The target is a polyketide cyclase from Branchiibius.

Target sequence: MRRQVAVRGDAPLEVAWHRYVDLDAWPDWSPQIRGVLCDQRTLAPGLRGTVQGLLGVGVPFEVLSVDTAARQWVWRASLLGSAVEMTHLLRTDGDQTVATLIAEGPAIVVLPYLPLATVALGRLTRA

Starting binder sequence: DSYREFFARKRRELAELREELRRDPGSEELKLRLLRLFSEVMARVFKRLAPEEPGGEIEYREEDE

In silico complex, binder last:
């Protein structure tokens, strides 16, 4: 299943982008993330770690690409042998920032994830 | 049940399912039950947060495969 959502908010694009780049910031805007176990704290291609998620469950992840010029990055998270690939984009639209998420994976994960992700993107783009 | 009671119950269900999966690690039924458990938890978190979150405008776009 492949689904897309977009959320707009008043944060400058550079502020929203930094919230993606700083792994220590992830729990501040993403309600399903309690913390990140990773050797590096800055988003980078090939980065691997574990998201400390809901119910205290660790979710392994890998960052597949980071394109700062395009304000785009891609990562994959794995749960019980099922993977979800997530593409994040930021763009400006007037005085607002638009955060787009494209999620691809099993329907049983993607369908309940997207509504929760819209809450997270709302926080990500909040001034 | 309350949000706290819901999570306590789901933590117990998770522990039971993980123990069952440890005994039968190839079981697709048990893996599906664990995925459904996480789906229920995500939906409950969303229900808790959505009415109280000030956010930007939300746009949904569906892409069929």
């Amino acid at each position: 299943m492949r689904r897309q959502v977009a959320v707009r908010g008043d944060a400058p694009l550079e502020v929203a982008w930094h919230r993606y780049v700083d792994l220590d910031a992830w729990p501040d805007w993403s309600p399903q993330i309690r913390g990140v176990l990773c050797d590096q704290r800055t988003l980078a291609p090939g980065l691997r770690g574990t998201v400390q998620g809901l119910l205290g469950v660790g979710v392994p992840f890998e960052v597949l690409s980071v394109d700062t010029a395009a304000r785009q990055w891609v990562w994959r998270a794995s749960l019980l042998g099922s993977a979800v690939e997530m593409t994040h984009l930021l763009r400006t639209d007037g005085d607002q920032t638009v955060a787009t998420l494209i999620a691809e994976g099993p329907a049983i994960v993607v369908l309940p994830y997207l509504p929760l992700a819209t809450v997270a993107l709302g926080r990500l783009t909040r001034a | 049940d309350s949000y706290r009671e819901f999570f306590a119950r789901k933590r117990r269900e998770l522990a039971e399912l993980r123990e069952e999966l440890r005994r039968d690690p190839g079981s697709e039924e048990l893996k599906l039950r664990l995925l459904r458990l996480f789906s229920e938890v995500m939906a409950r978190v969303f229900k808790r947060l959505a009415p109280e979150e000030p956010g930007g405008e939300i746009e949904y776009r569906e892409e069929d495969e």

All structures and binding outcomes here are computed, and none has been tested by experiment.

With the starting binder as the reference, what follows from changing its L to M at position 49, Y to P at 60, E to T at 62 and E to Y at 63?

Prediction: Binding is reduced, and the reference stays. M49 still meets target P31 but loses V119. The binder's tail gives up packing against target V5 and salt bridges to R2 and R3, while its unchanged E53 loses target V119, R123 and R126. Any of these losses could contribute.

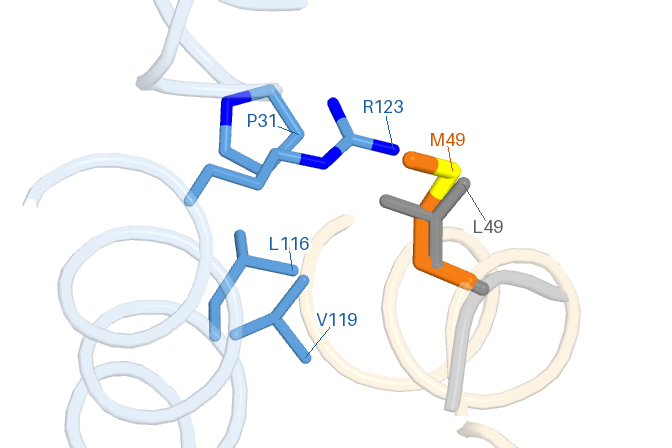
L to M at position 49 near target P31, V119 and R123, with the old side chain gray, the new one orange and target residues blue. Only one of the repeated predictions is pictured each time, with dashes for its possible hydrogen bonds; the text follows the consensus of the predictions, so the two can differ.

How does the binder fare with R to I at position 11, M to L at 42, E to N at 59 and R to K at 61?

Prediction: It scores far below the reference. In the second helix, M42 reaches target V109, P112, Y113 and L116, whereas the shorter, branched leucine keeps only P112 and Y113. Binder positions 59 and 61 also lose backbone hydrogen bonds to target A6 and Q4, suggesting that the tail slips off the target's strand.

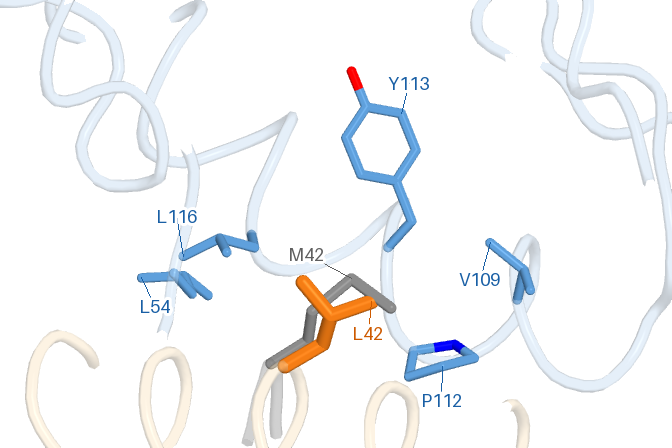
M to L at position 42, with target V109, P112, Y113 and L116.

What is the effect of V to I at binder position 41 and L to E at 49?

Prediction: The effect is negative. I41 keeps valine's partners, target L54 and L55. E49 trades target V119 for a salt bridge with R123, but binder E53 loses both of those residues. The new charge may simply displace an existing pairing at the cost of nonpolar contact.

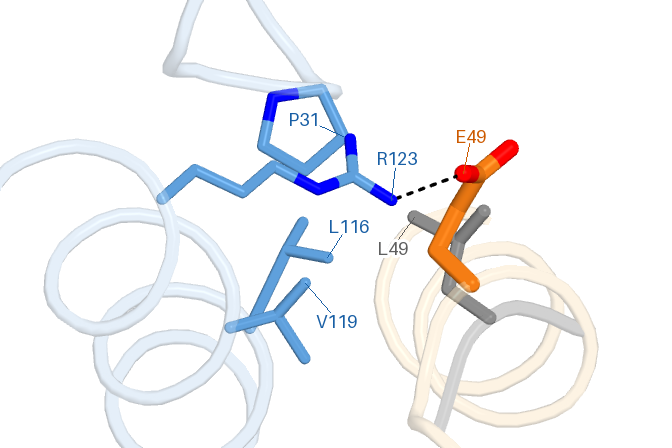
L to E at position 49, with target P31, V119 and R123.

Suppose the binder takes V to R at position 41, M to I at 42, E to L at 59 and E to W at 63. What happens?

Prediction: Affinity is expected to fall sharply. The complex cannot be modelled reliably, so the new contacts are unknown. One plausible problem is a charged arginine where V41 sat against target L54 and L55.

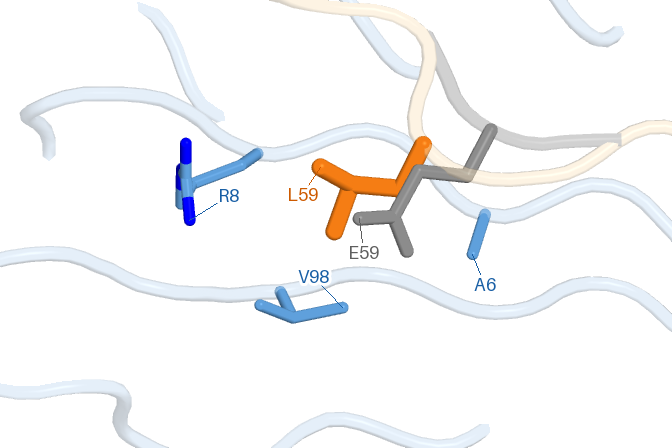
E to L at position 59, with target A6, R8 and V98.

What about F to M at binder position 7, A to L at 43, E to V at 63 and E to Q at 65?

Prediction: Binding is improved, and this design becomes the reference. M7 preserves contact with target L55, and L43 reaches target P112, which alanine did not. Q65 removes a negative charge near target E104, although V63 gives up the salt bridge to target R2. Extra packing and less repulsion may outweigh that loss.

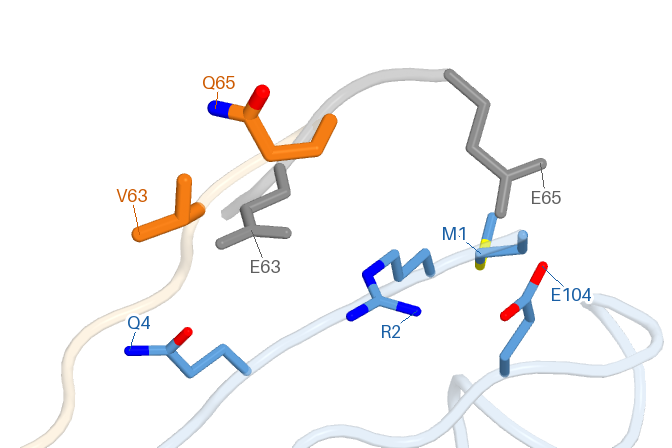
E to V at position 63 and E to Q at 65, with target R2, Q4 and E104.

How does the binder respond to L to E at position 34, F to V at 38, V to A at 45 and D to N at 64?

Prediction: It is expected to be a much weaker binder. The smaller V38 and A45 lose target V57 and L54, respectively, probably leaving gaps in the nonpolar interface. E34 sets a charge against target L80, and N64 cannot keep the salt bridge to target R3.

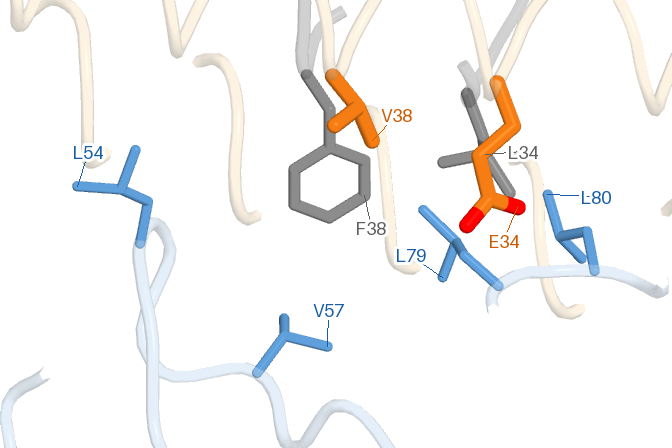
F to V at position 38 and L to E at 34, with target V57, L79 and L80.

What comes of K to Y at binder position 10, L to F at 35, I to V at 58 and R to K at 61?

Prediction: Binding is greatly reduced, and no dependable binding arrangement emerges. In the reference, L35 nestles among target L79, L80 and I108, and I58 contacts target V7 and T118. Altered shapes might disturb these fits, but the cause cannot be traced.

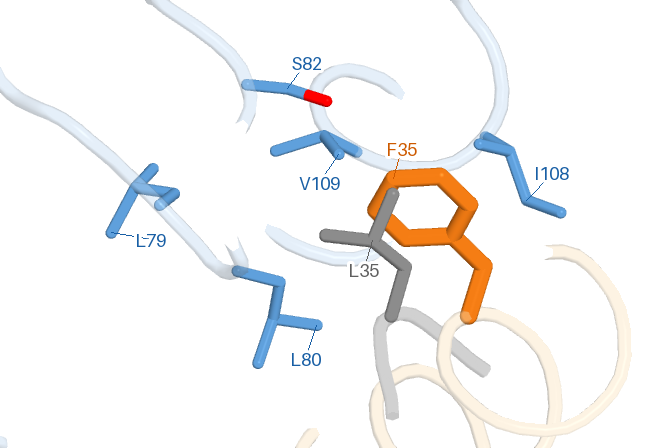
L to F at position 35, with target L79, L80 and I108.

How do L to P at binder position 49 and V to E at 63 affect the complex?

Prediction: Their effect is strongly negative, leaving the binder's placement uncertain. E63 restores the starting residue, so proline is the likelier cause. Lacking a backbone hydrogen to donate, it could distort the helix where L49 meets target P31 and V119.

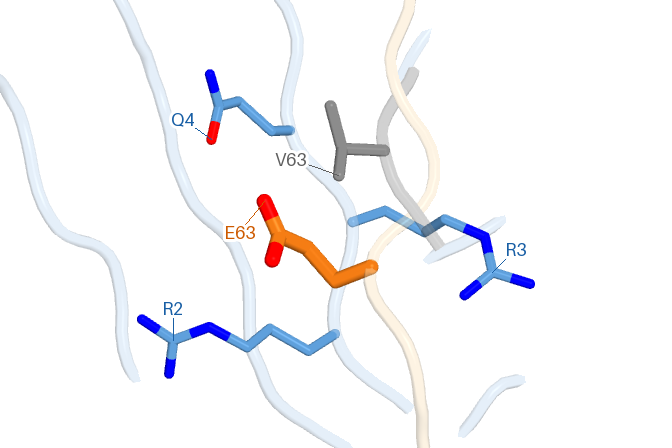
V to E at position 63, with target R2, R3 and Q4.

Where does the binder stand after K to Y at position 10, E to Q at 57, I to K at 58 and R to S at 61?

Prediction: It falls far below the reference. Y10 still contacts target L55, but Q57 loses the backbone hydrogen bond to target R8, and charged K58 abandons target V7 and T118. Binder R11 also ends up near target R34, where like charges may repel.

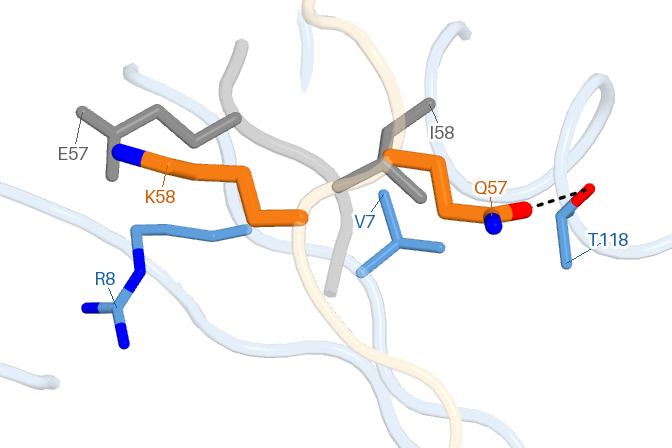
E to Q at position 57 and I to K at 58, with target V7, R8 and T118 and the old binder overlaid on the new pose.

What if the binder carries K to R at position 10, F to Q at 38, F to I at 46 and E to K at 62?

Prediction: A large drop in affinity is expected, with no trustworthy model of the complex. F38 had covered target V57 and L79, and F46 target P115, L116 and V119. Polar glutamine and smaller isoleucine probably cover these greasy surfaces less well.

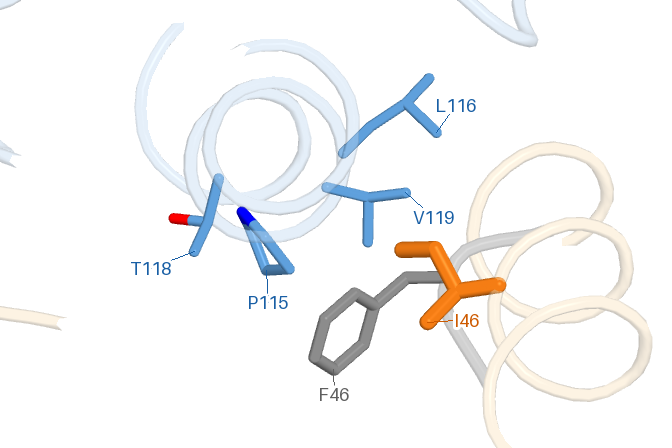
F to I at position 46, with target P115, L116 and V119.

What results from M to Q at binder position 7, L to F at 35, E to Q at 59 and V to I at 63?

Prediction: Binding is reduced. Q7 only grazes target L55. F35 gains target S82 and V109 but loses L79, while binder L43 and V45 lose target P112 and L54. The bulky ring may shift the helix, a cost that Q59's backbone hydrogen bond to target A6 apparently does not repay.

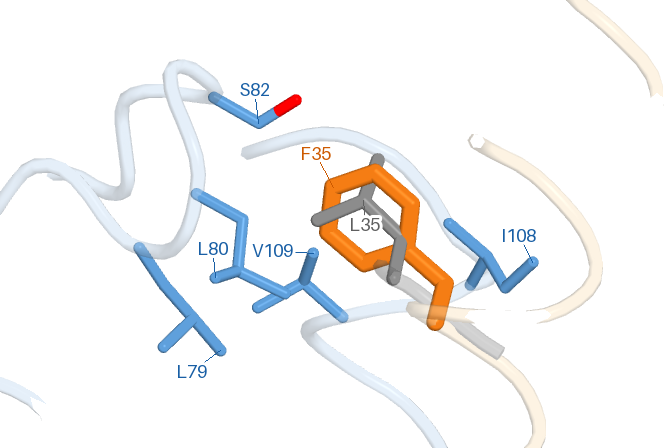
L to F at position 35, with target L79, S82, I108 and V109.

How does a binder with M to R at position 42 and F to M at 46 compare?

Prediction: It is expected to bind more weakly. M46 retains phenylalanine's partners. R42 forms a hydrogen bond with target Q32 but leaves Y113; meanwhile binder L35 loses target L79 and L80, and binder L43 loses P112. Accommodating a charge in this nonpolar patch may unsettle the helix.

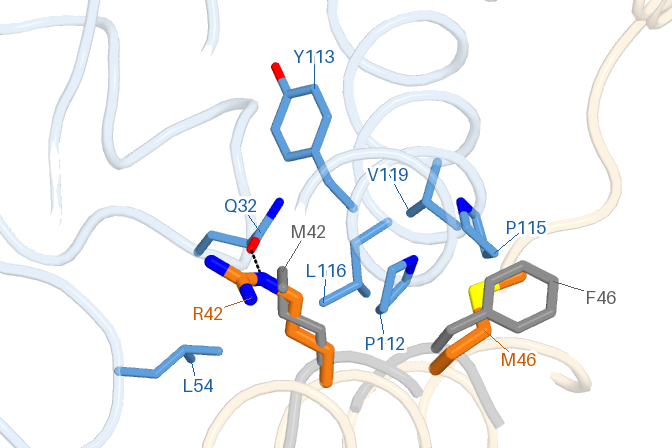
M to R at position 42 and F to M at 46, with target Q32, P112, Y113 and L116.

What do K to R at binder position 31 and F to M at 38 do?

Prediction: The pair is expected to enhance affinity and is carried forward in a new reference. Lysine only brushed target L80, whereas arginine lies against it and donates hydrogen bonds to its backbone and to target S82. Flexible M38 keeps target V57 and exchanges L79 for L54. Either replacement, or both, could account for the gain.

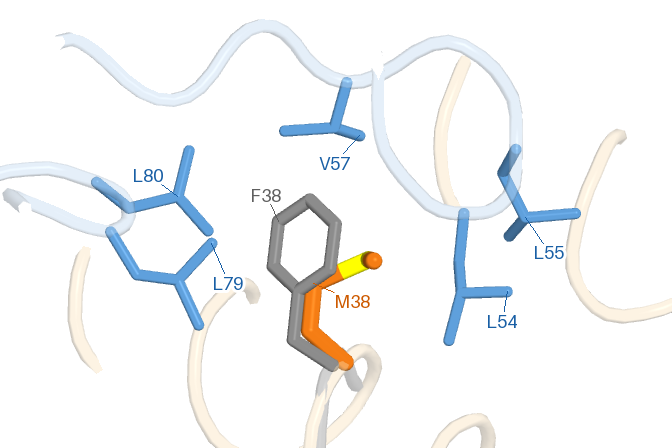
F to M at position 38, with target L54, V57 and L79.

What is the outcome of F to I at binder position 46, E to D at 53, R to S at 61 and Q to W at 65?

Prediction: Binding is sharply reduced. I46, D53 and the binder's unchanged L49 all lose target V119. The shorter D53 also drops the salt bridges to target R123 and R126, and S61 loses the backbone hydrogen bond to target Q4. W65's new contact with target R2 seems small compensation.

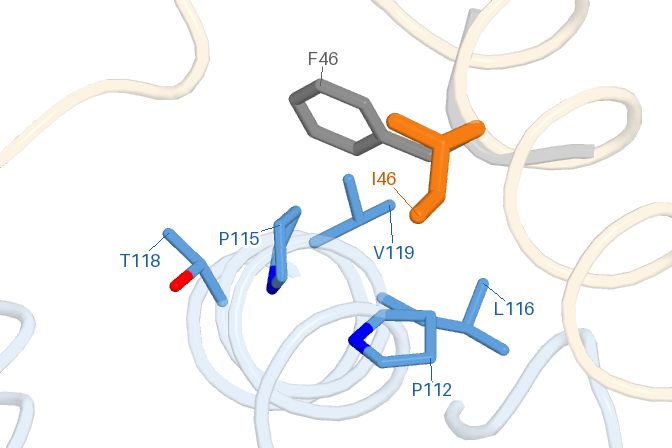
F to I at position 46, with target P115, L116 and V119.

How does the binder perform with L to A at position 34, S to A at 39, I to V at 58 and Y to N at 60?

Prediction: It scores above the reference and takes its place. The contacts do not explain why. A39 keeps target P112 but loses serine's hydrogen bond to the I108 backbone, A34 remains marginal at target L80, and V58 and N60 give up packing against target V7, V5 and T118. Alanine's preference for helices might help.

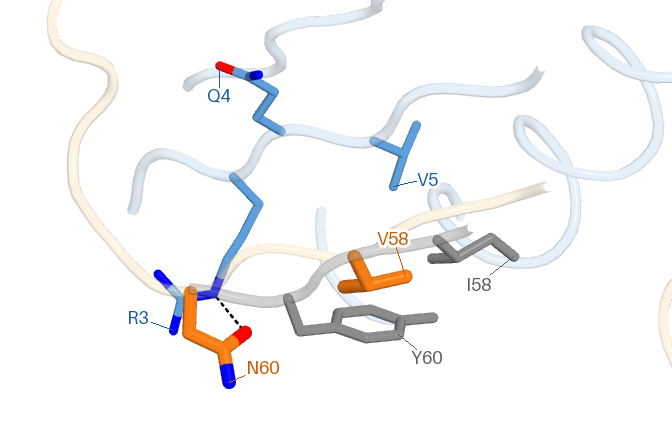
Y to N at position 60 and I to V at 58, with target R3, Q4 and V5 and the old binder overlaid on the new pose.

What follows from P to G at binder position 54, G to A at 55, E to I at 57 and E to D at 59?

Prediction: Binding is essentially unchanged, and the reference stays. These loop and tail positions make at most glancing contact around target A6 to R8, before or after, which may explain their tolerance. Binder E53 regains its salt bridge to target R126 without evident benefit.

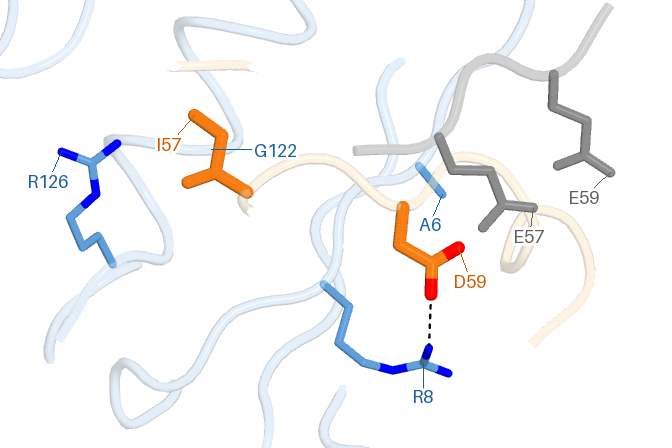
E to I at position 57 and E to D at 59, with target A6 and R8 and the old binder overlaid on the new pose.

The best design is the reference from the fifteenth step, which also carries the replacements from the fifth and thirteenth. It has a confidently modelled interface and is expected to be a much stronger binder than the start.

Final binder sequence: DSYREFMARKRRELAELREELRRDPGSEELRLRALRLMAEVMLRVFKRLAPEEPGGEVENREVDQ

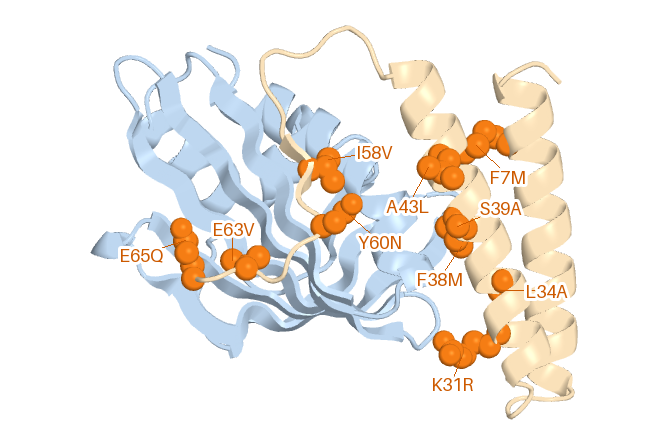
The whole final complex, with the target pale blue, the binder pale orange and side chains that differ from the start as orange spheres.

The predictions favor a largely nonpolar face on the binder's second helix. They favor leucine at 35 against target L79, L80 and I108, methionine at 38 against L54 and V57, and valine at 41 and 45 around L54. Further along, they favor methionine at 42 against target P112, Y113 and L116, leucine at 43 against P112, phenylalanine at 46 against P115, L116 and V119, and leucine at 49 against P31. Binder R31 adds hydrogen bonds near target L80 and S82, while the first helix's R11 and L14 cover target L55. The tail keeps no firm contacts in the best design.

Since replacements came in groups, individual blame is uncertain, but the predictions disfavor charged or polar residues within the nonpolar face, proline at 49, an aromatic ring at 35, and shorter or branched substitutes at 38, 42 and 46.